User: The target is an antibiotic biosynthesis monooxygenase from a Sphingobacteriaceae bacterium: MLNVIAKVTAKTDQIEAVKAGLLTVIEPTRREEGCISYELHQDIKDKNIFFFYENWDSLHHLEEHRLKPHMVELGHQIKDLLEHHMEVNLMDKL

The starting binder is this nanobody: QVQLQESGGGLVQAGGSLRLSCAASGTIFRLRAGGWYRQAPGKEREFVATILSDGSTKYADSVKGRFTISRDNAKNTVYLQMNSLKPEDTAVYYCAVFALLLTPSGTYQYYWGQGTQVTVSS

Folding the sequences together gives this model.
Amino acid sequence: MLNVIAKVTAKTDQIEAVKAGLLTVIEPTRREEGCISYELHQDIKDKNIFFFYENWDSLHHLEEHRLKPHMVELGHQIKDLLEHHMEVNLMDKL
Amino acid sequence: QVQLQESGGGLVQAGGSLRLSCAASGTIFRLRAGGWYRQAPGKEREFVATILSDGSTKYADSVKGRFTISRDNAKNTVYLQMNSLKPEDTAVYYCAVFALLLTPSGTYQYYWGQGTQVTVSS
Repeated sequence: MLNVIAKVTAKTDQIEAVKAGLLTVIEPTRREEGCISYELHQDIKDKNIFFFYENWDSLHHLEEHRLKPHMVELGHQIKDLLEHHMEVNLMDKL
Repeated sequence: QVQLQESGGGLVQAGGSLRLSCAASGTIFRLRAGGWYRQAPGKEREFVATILSDGSTKYADSVKGRFTISRDNAKNTVYLQMNSLKPEDTAVYYCAVFALLLTPSGTYQYYWGQGTQVTVSS
């Protein structure tokens, strides 16, 4: 089981556009093979910051996920709306 | 900071070949996975090929047997060899990569290229 946090930092004038885009990939991602859980959260203090909390069966499934059409299309929709690239951390539960 | 640069596109006659390169520059420690996608004028972006960290590959049915995806991890580069090109292969080709960075945090990052035009004349 692979634990993942992906942090998305929107430009402050693009928060709603980024949020709308991120919401579109939740259900398609949950239907992917190897997706155990996939949740989107918004930071309480800094509203331009979003986190995906993800669990996958393996790194192979995460790599497939990142290259799925819905994720690729999301990337194109939001690439110019972020302060910087999405940051992805792969983790072990202690 | 990481940048992707696609290259190798251009104008070619039907039946010809091109090799696209997607080079990642900057603070990359390891390239994990890569893919190629294309978008023709007035059409949706479509999947072309992917290569994963274990070396497994997938291809769109329309390019199987003609296109080959590969990578060179020493150069942080993903390639698409396109043979037997057809006019219907005309599109802007985009690469995407998933990479581990050389940073104190050791984060994984997803990157898109800017695209390279491929035009196949009949």

Where do they meet?

Reply: The site spans a helical stretch of the target, from L59 to K79, and a loop and strand from H85 to L90. The nanobody's CDR1 and CDR2 gather around target E63, its framework covers L67, V72 and H76, and its CDR3 reaches the strand. Numbering is sequential along each chain, not by an antibody scheme. Structures and outcomes are computed rather than measured, with binding judged by how a structure prediction model scores each variant's interface.

User: What does A96H do in the binder's CDR3?

Reply: It comes out about level with the start, which remains the working design. A96 only grazes target L67, while the larger histidine rests against L67 and V72. Binder Y37 also gains contact with target P69, but the added packing brings no predicted benefit.

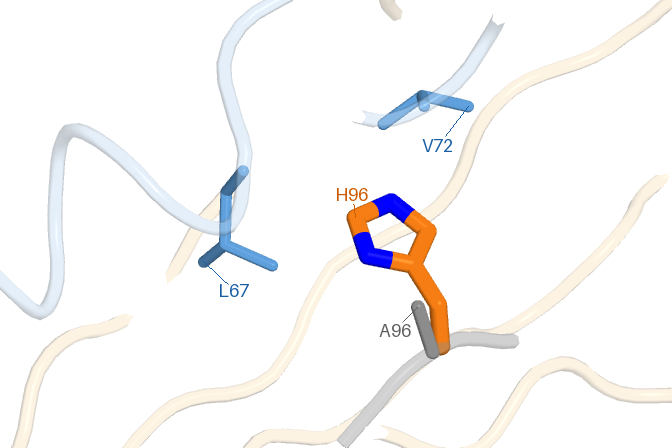
A96H is shown with target L67 and V72, the old side chain in gray, the new one in orange and the target residues in blue. Here and below, any dashes link polar atoms that lie close in one sampled model; the text counts only contacts that most of the models share.

User: How about S53L in CDR2?

Reply: S53L is predicted to impair binding. S53 hydrogen-bonds to target E63 through both its backbone and its side chain. Leucine has no hydroxyl to offer the carboxylate, which may explain the loss, though the variant cannot be placed reliably.

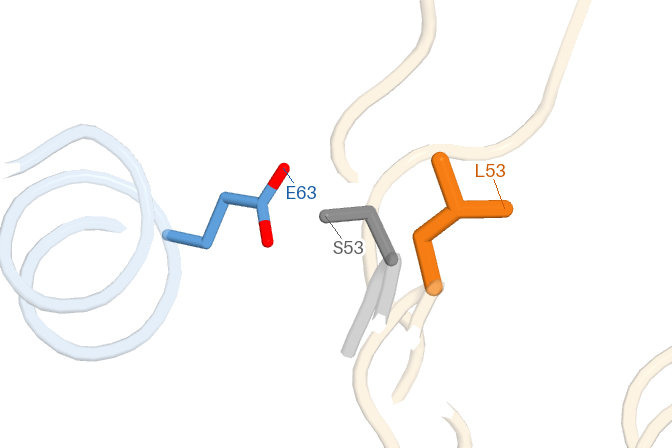
The close-up shows S53L beside target E63.

User: And R32I in CDR1?

Reply: That variant is inferior by the score. R32 forms a salt bridge with target E63, which an uncharged isoleucine cannot make. The new contacts are uncertain, but losing that charge pairing is a plausible cause.

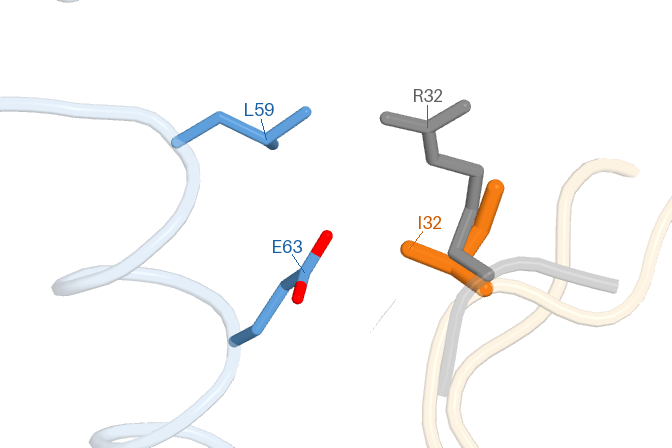
R32I appears with target L59 and E63.

User: What happens with T107V in CDR3?

Reply: The prediction is essentially unchanged, so threonine stays. T107 brushes target V88 and N89, whereas valine lies against E87. The two side chains are similar in shape, and the hydroxyl seems to matter little here.

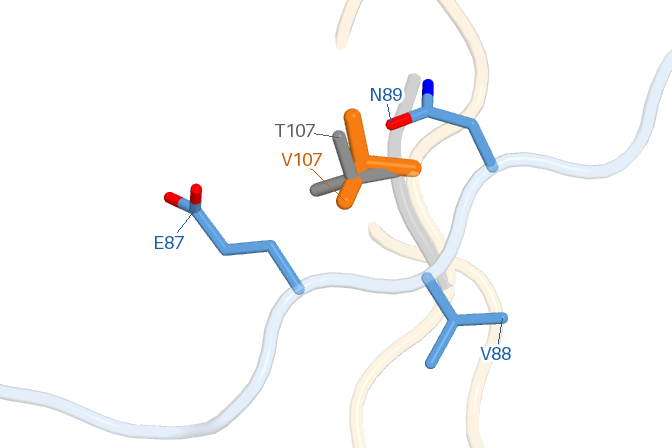
T107V is drawn with target E87, V88 and N89.

User: What about L101R, in the same loop?

Reply: L101R comes out ahead in the prediction and enters the working design. Neither leucine nor arginine holds a consistent contact with the target in this comparison. Binder Y110 gains packing against target V72, so the effect may be indirect, but the contacts at 101 do not explain it.

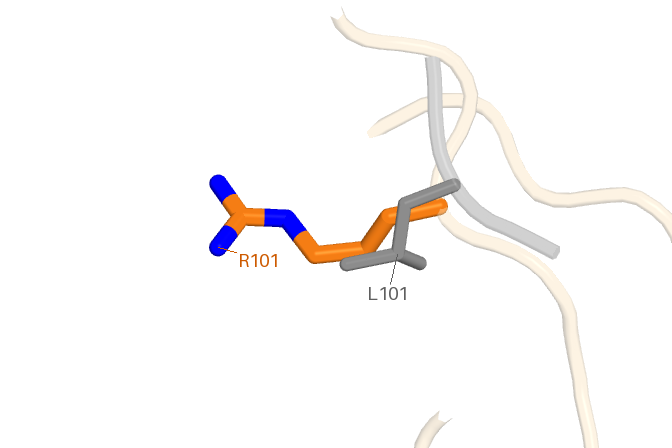
L101R is shown with no target residue near enough to draw.

User: How does A33S in CDR1 compare with that design?

Reply: It is far inferior by the score. Alanine sits against target E63, and so does serine, leaving the large drop unexplained by the contacts. One possibility is that this spot has little tolerance for added bulk or polarity.

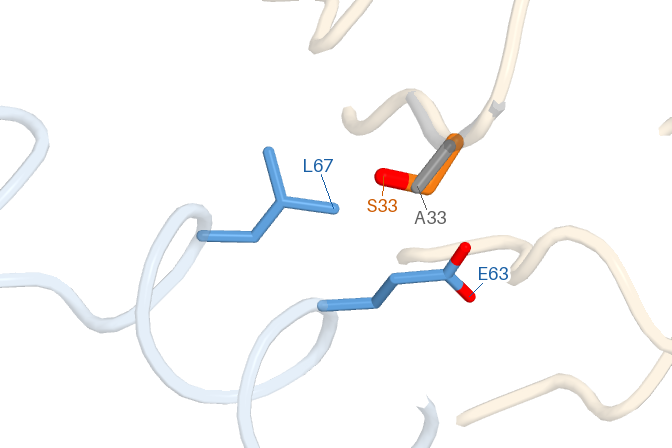
A33S is shown near target E63 and L67.

User: What does L52F do in CDR2?

Reply: It is expected to hurt binding badly. L52 nestles against target H60, E63 and E64, and with phenylalanine the model finds no dependable arrangement. A larger, rigid ring may fit this helical surface poorly.

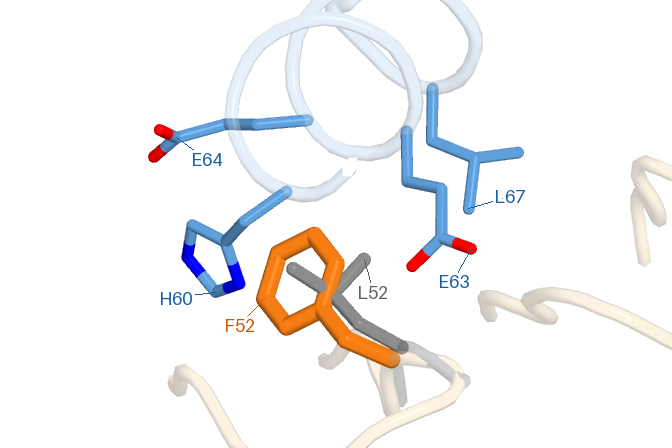
L52F appears with target H60, E63, E64 and L67.

User: And a lysine in CDR1, A33K?

Reply: A33K falls far behind in the prediction, with no trustworthy placement of the binder. A positive charge near target E63 might look attractive, but alanine already touches that residue, so there is probably no room for a long side chain.

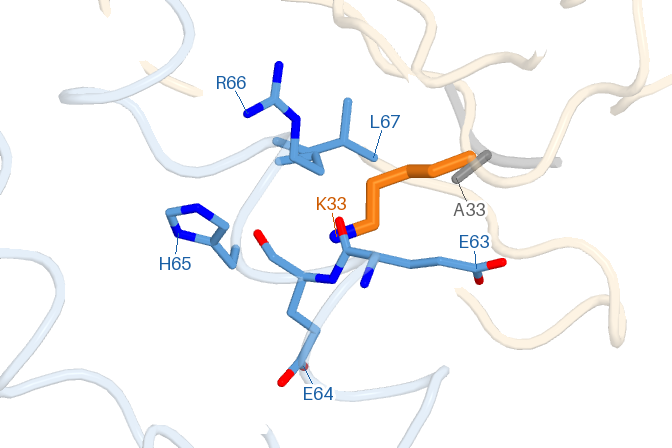
A33K is laid onto the earlier design's pose, with target E63 through L67.

User: What about G35F, also in CDR1?

Reply: It is predicted to impair binding. Glycine hardly reaches target L67, while phenylalanine presses on R66 and L67, and binder F47 also meets L67. However, binder R32 and R45 lose their salt bridges to target E63 and E73, and binder E44 comes close to the like-charged E73. Binder Y37 also shifts its hydrogen bond from the backbone of target L67 to that of R66. The ring seems to gain packing at the expense of charge pairing.

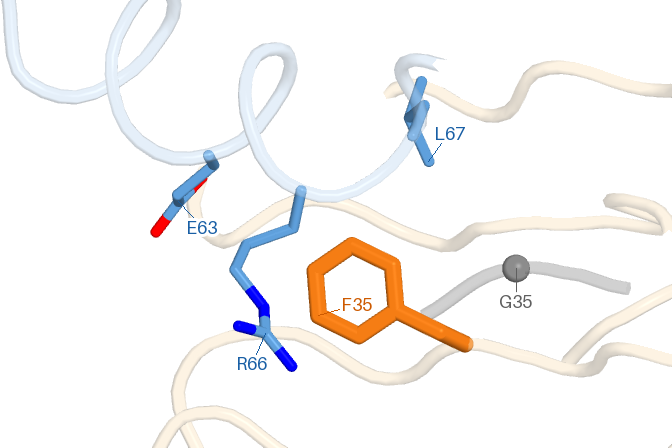
G35F is drawn with target E63, R66 and L67.

User: How does L52H fare?

Reply: It comes out behind the working design in the prediction. Histidine touches the same target residues as leucine, H60, E63 and E64, while binder Y110 loses contact with target V72. A flat, polar ring may match this patch less well than a branched aliphatic side chain.

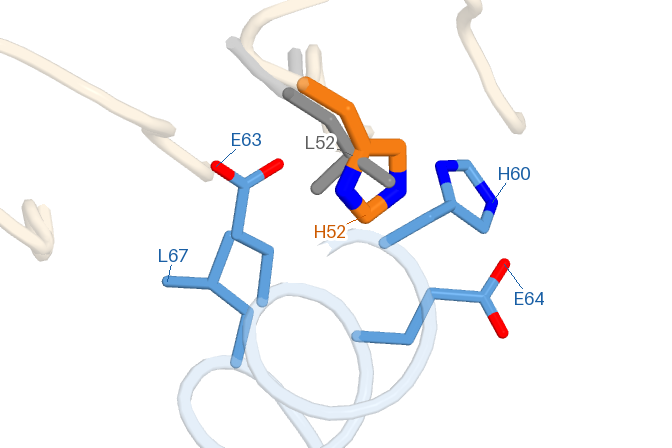
The view shows L52H with target H60, E63, E64 and L67.

User: What does Q109L do in CDR3?

Reply: It roughly ties by the score and is not kept. In the working design Q109 leans on target H85, and leucine does likewise. Next door, binder Y110 trades its packing on target V72 for a hydrogen bond to the R66 backbone, perhaps an even exchange.

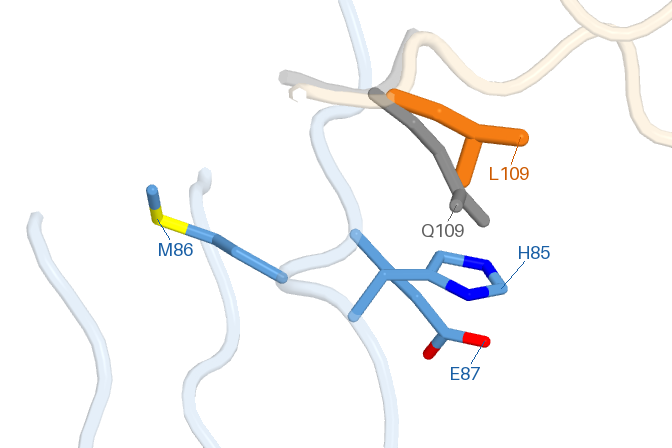
Q109L appears beside target H85, M86 and E87.

User: And L52E?

Reply: L52E is predicted to impair binding severely, and its bound geometry is unresolved. Leucine's target neighbours include E63 and E64, so glutamate would replace nonpolar packing with a negative charge beside two others. Repulsion probably adds to the cost of losing leucine's fit.

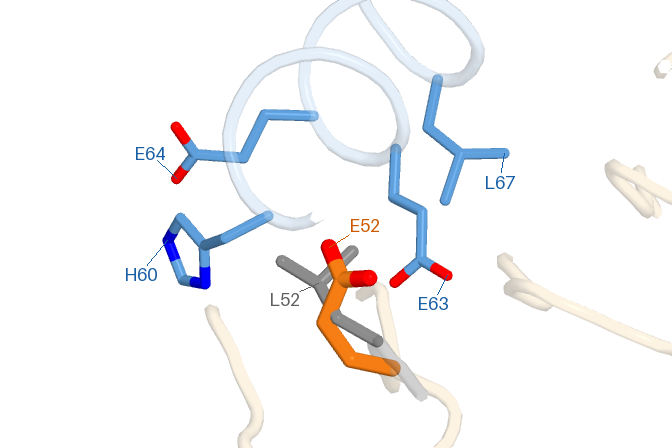
L52E is overlaid on the earlier design's pose, with target H60, E63, E64 and L67.

User: What happens with Q109T?

Reply: This variant is superior by the score, so Q109T joins L101R in the working design. Where glutamine rests on target H85, threonine hydrogen-bonds to the backbone of M86, a contact Q109 makes in the starting design. Threonine's branched shape favors an extended backbone, which may help hold that bond beside the target's strand.

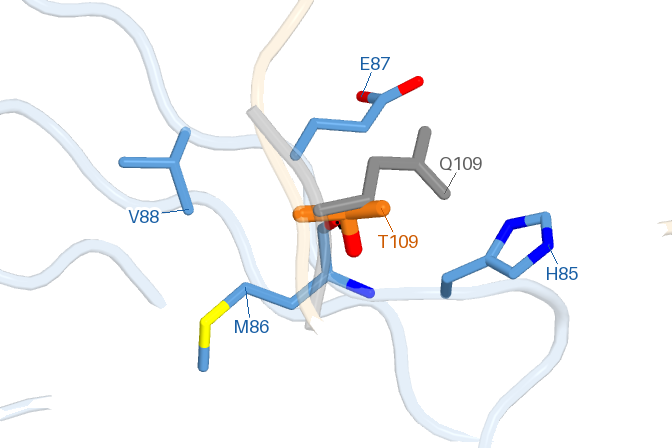
Q109T is shown with target H85, M86, E87 and V88.

User: What about its neighbour, Y110N?

Reply: Y110N is predicted to improve binding greatly and is carried forward. With T109 present, Y110 lies against target M86. Asparagine instead engages target R66, packing against it and hydrogen-bonding to both its backbone and its side chain. A short amide can donate and accept hydrogen bonds, which probably suits R66 better than a bulky ring does.

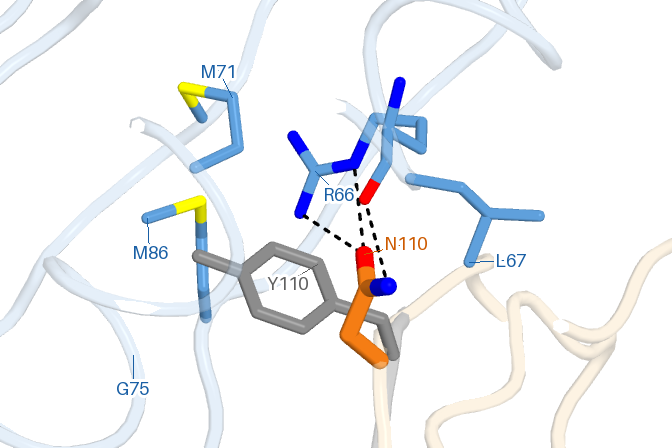
Y110N is drawn with target R66, L67, M71, G75 and M86.

User: How does G34Q in CDR1 do on that background?

Reply: It is expected to hurt, so glycine stays. Glutamine, like glycine, only skims target L67. Binder A33 gains contact with L67, but binder N110 loses its packing against target R66, suggesting that the extra bulk disturbs a useful contact nearby.

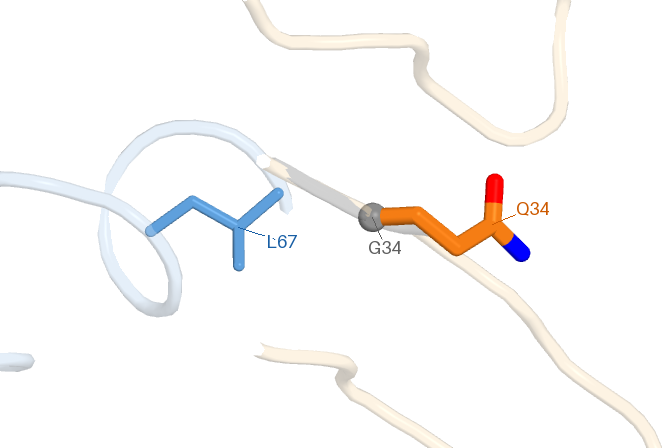
G34Q is shown beside target L67.

User: And A33R?

Reply: A33R comes out far behind in the prediction. Alanine's contact with target E63 gives way to a complex the model cannot settle on. Taken with serine and lysine, this suggests that position 33 needs a small, nonpolar side chain, despite the acidic neighbour.

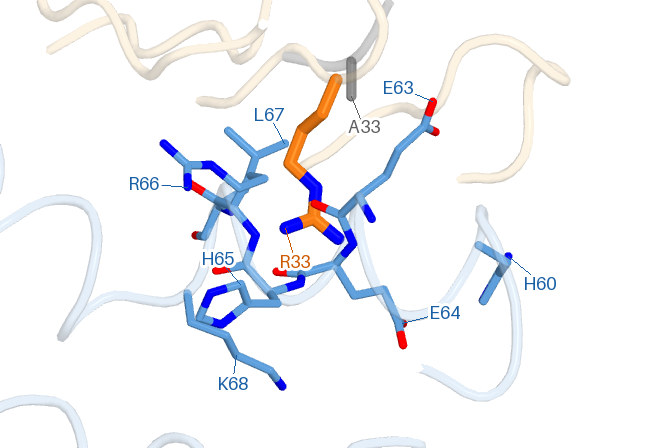
A33R is laid onto the earlier design's pose, with target residues including H60, E63, E64, R66 and L67.

User: Which design is best overall?

Reply: The one combining L101R, Q109T and Y110N is far superior to the start by the score, and its interface is predicted with confidence. Its sequence is: QVQLQESGGGLVQAGGSLRLSCAASGTIFRLRAGGWYRQAPGKEREFVATILSDGSTKYADSVKGRFTISRDNAKNTVYLQMNSLKPEDTAVYYCAVFALRLTPSGTYTNYWGQGTQVTVSS

In this complex, binder R101 does reach the target, hydrogen-bonding to H85 and packing against it. The salt bridge from binder R32 to target E63 is no longer among the contacts.

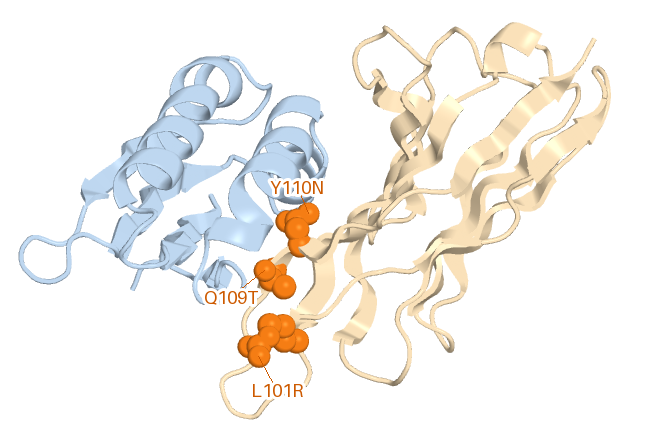
The whole final complex has the target in pale blue and the binder in pale orange, with side chains that differ from the start as orange spheres.

User: So what does this target want from a binder?

Reply: Around target E63, the predictions favor a close fit from the binder: a small alanine at 33, an aliphatic leucine at 52 and a hydrogen-bonding serine at 53. In CDR3 they favor short polar side chains, with N110 bonding to target R66 and T109 to the M86 backbone. Arginine is preferred to leucine at 101 and, in the starting design, to isoleucine at 32.

Other modelled contacts carry the interface too, though no variant tests them directly. Binder Y108 pairs backbone to backbone with target V88, and binder Y37 bonds to the L67 backbone. Binder D54 bonds to target H60, while binder R45 and K58 form salt bridges with target E73 and E64.

The predictions argue against enlarging A33, placing rings or negative charge at 52, replacing the hydroxyl at 53 with hydrophobic bulk, and filling the glycine positions 34 and 35. Extra packing alone, as at 96, offers little expected gain. They favor keeping the compact fit around E63 and adding well-placed hydrogen bonds from CDR3.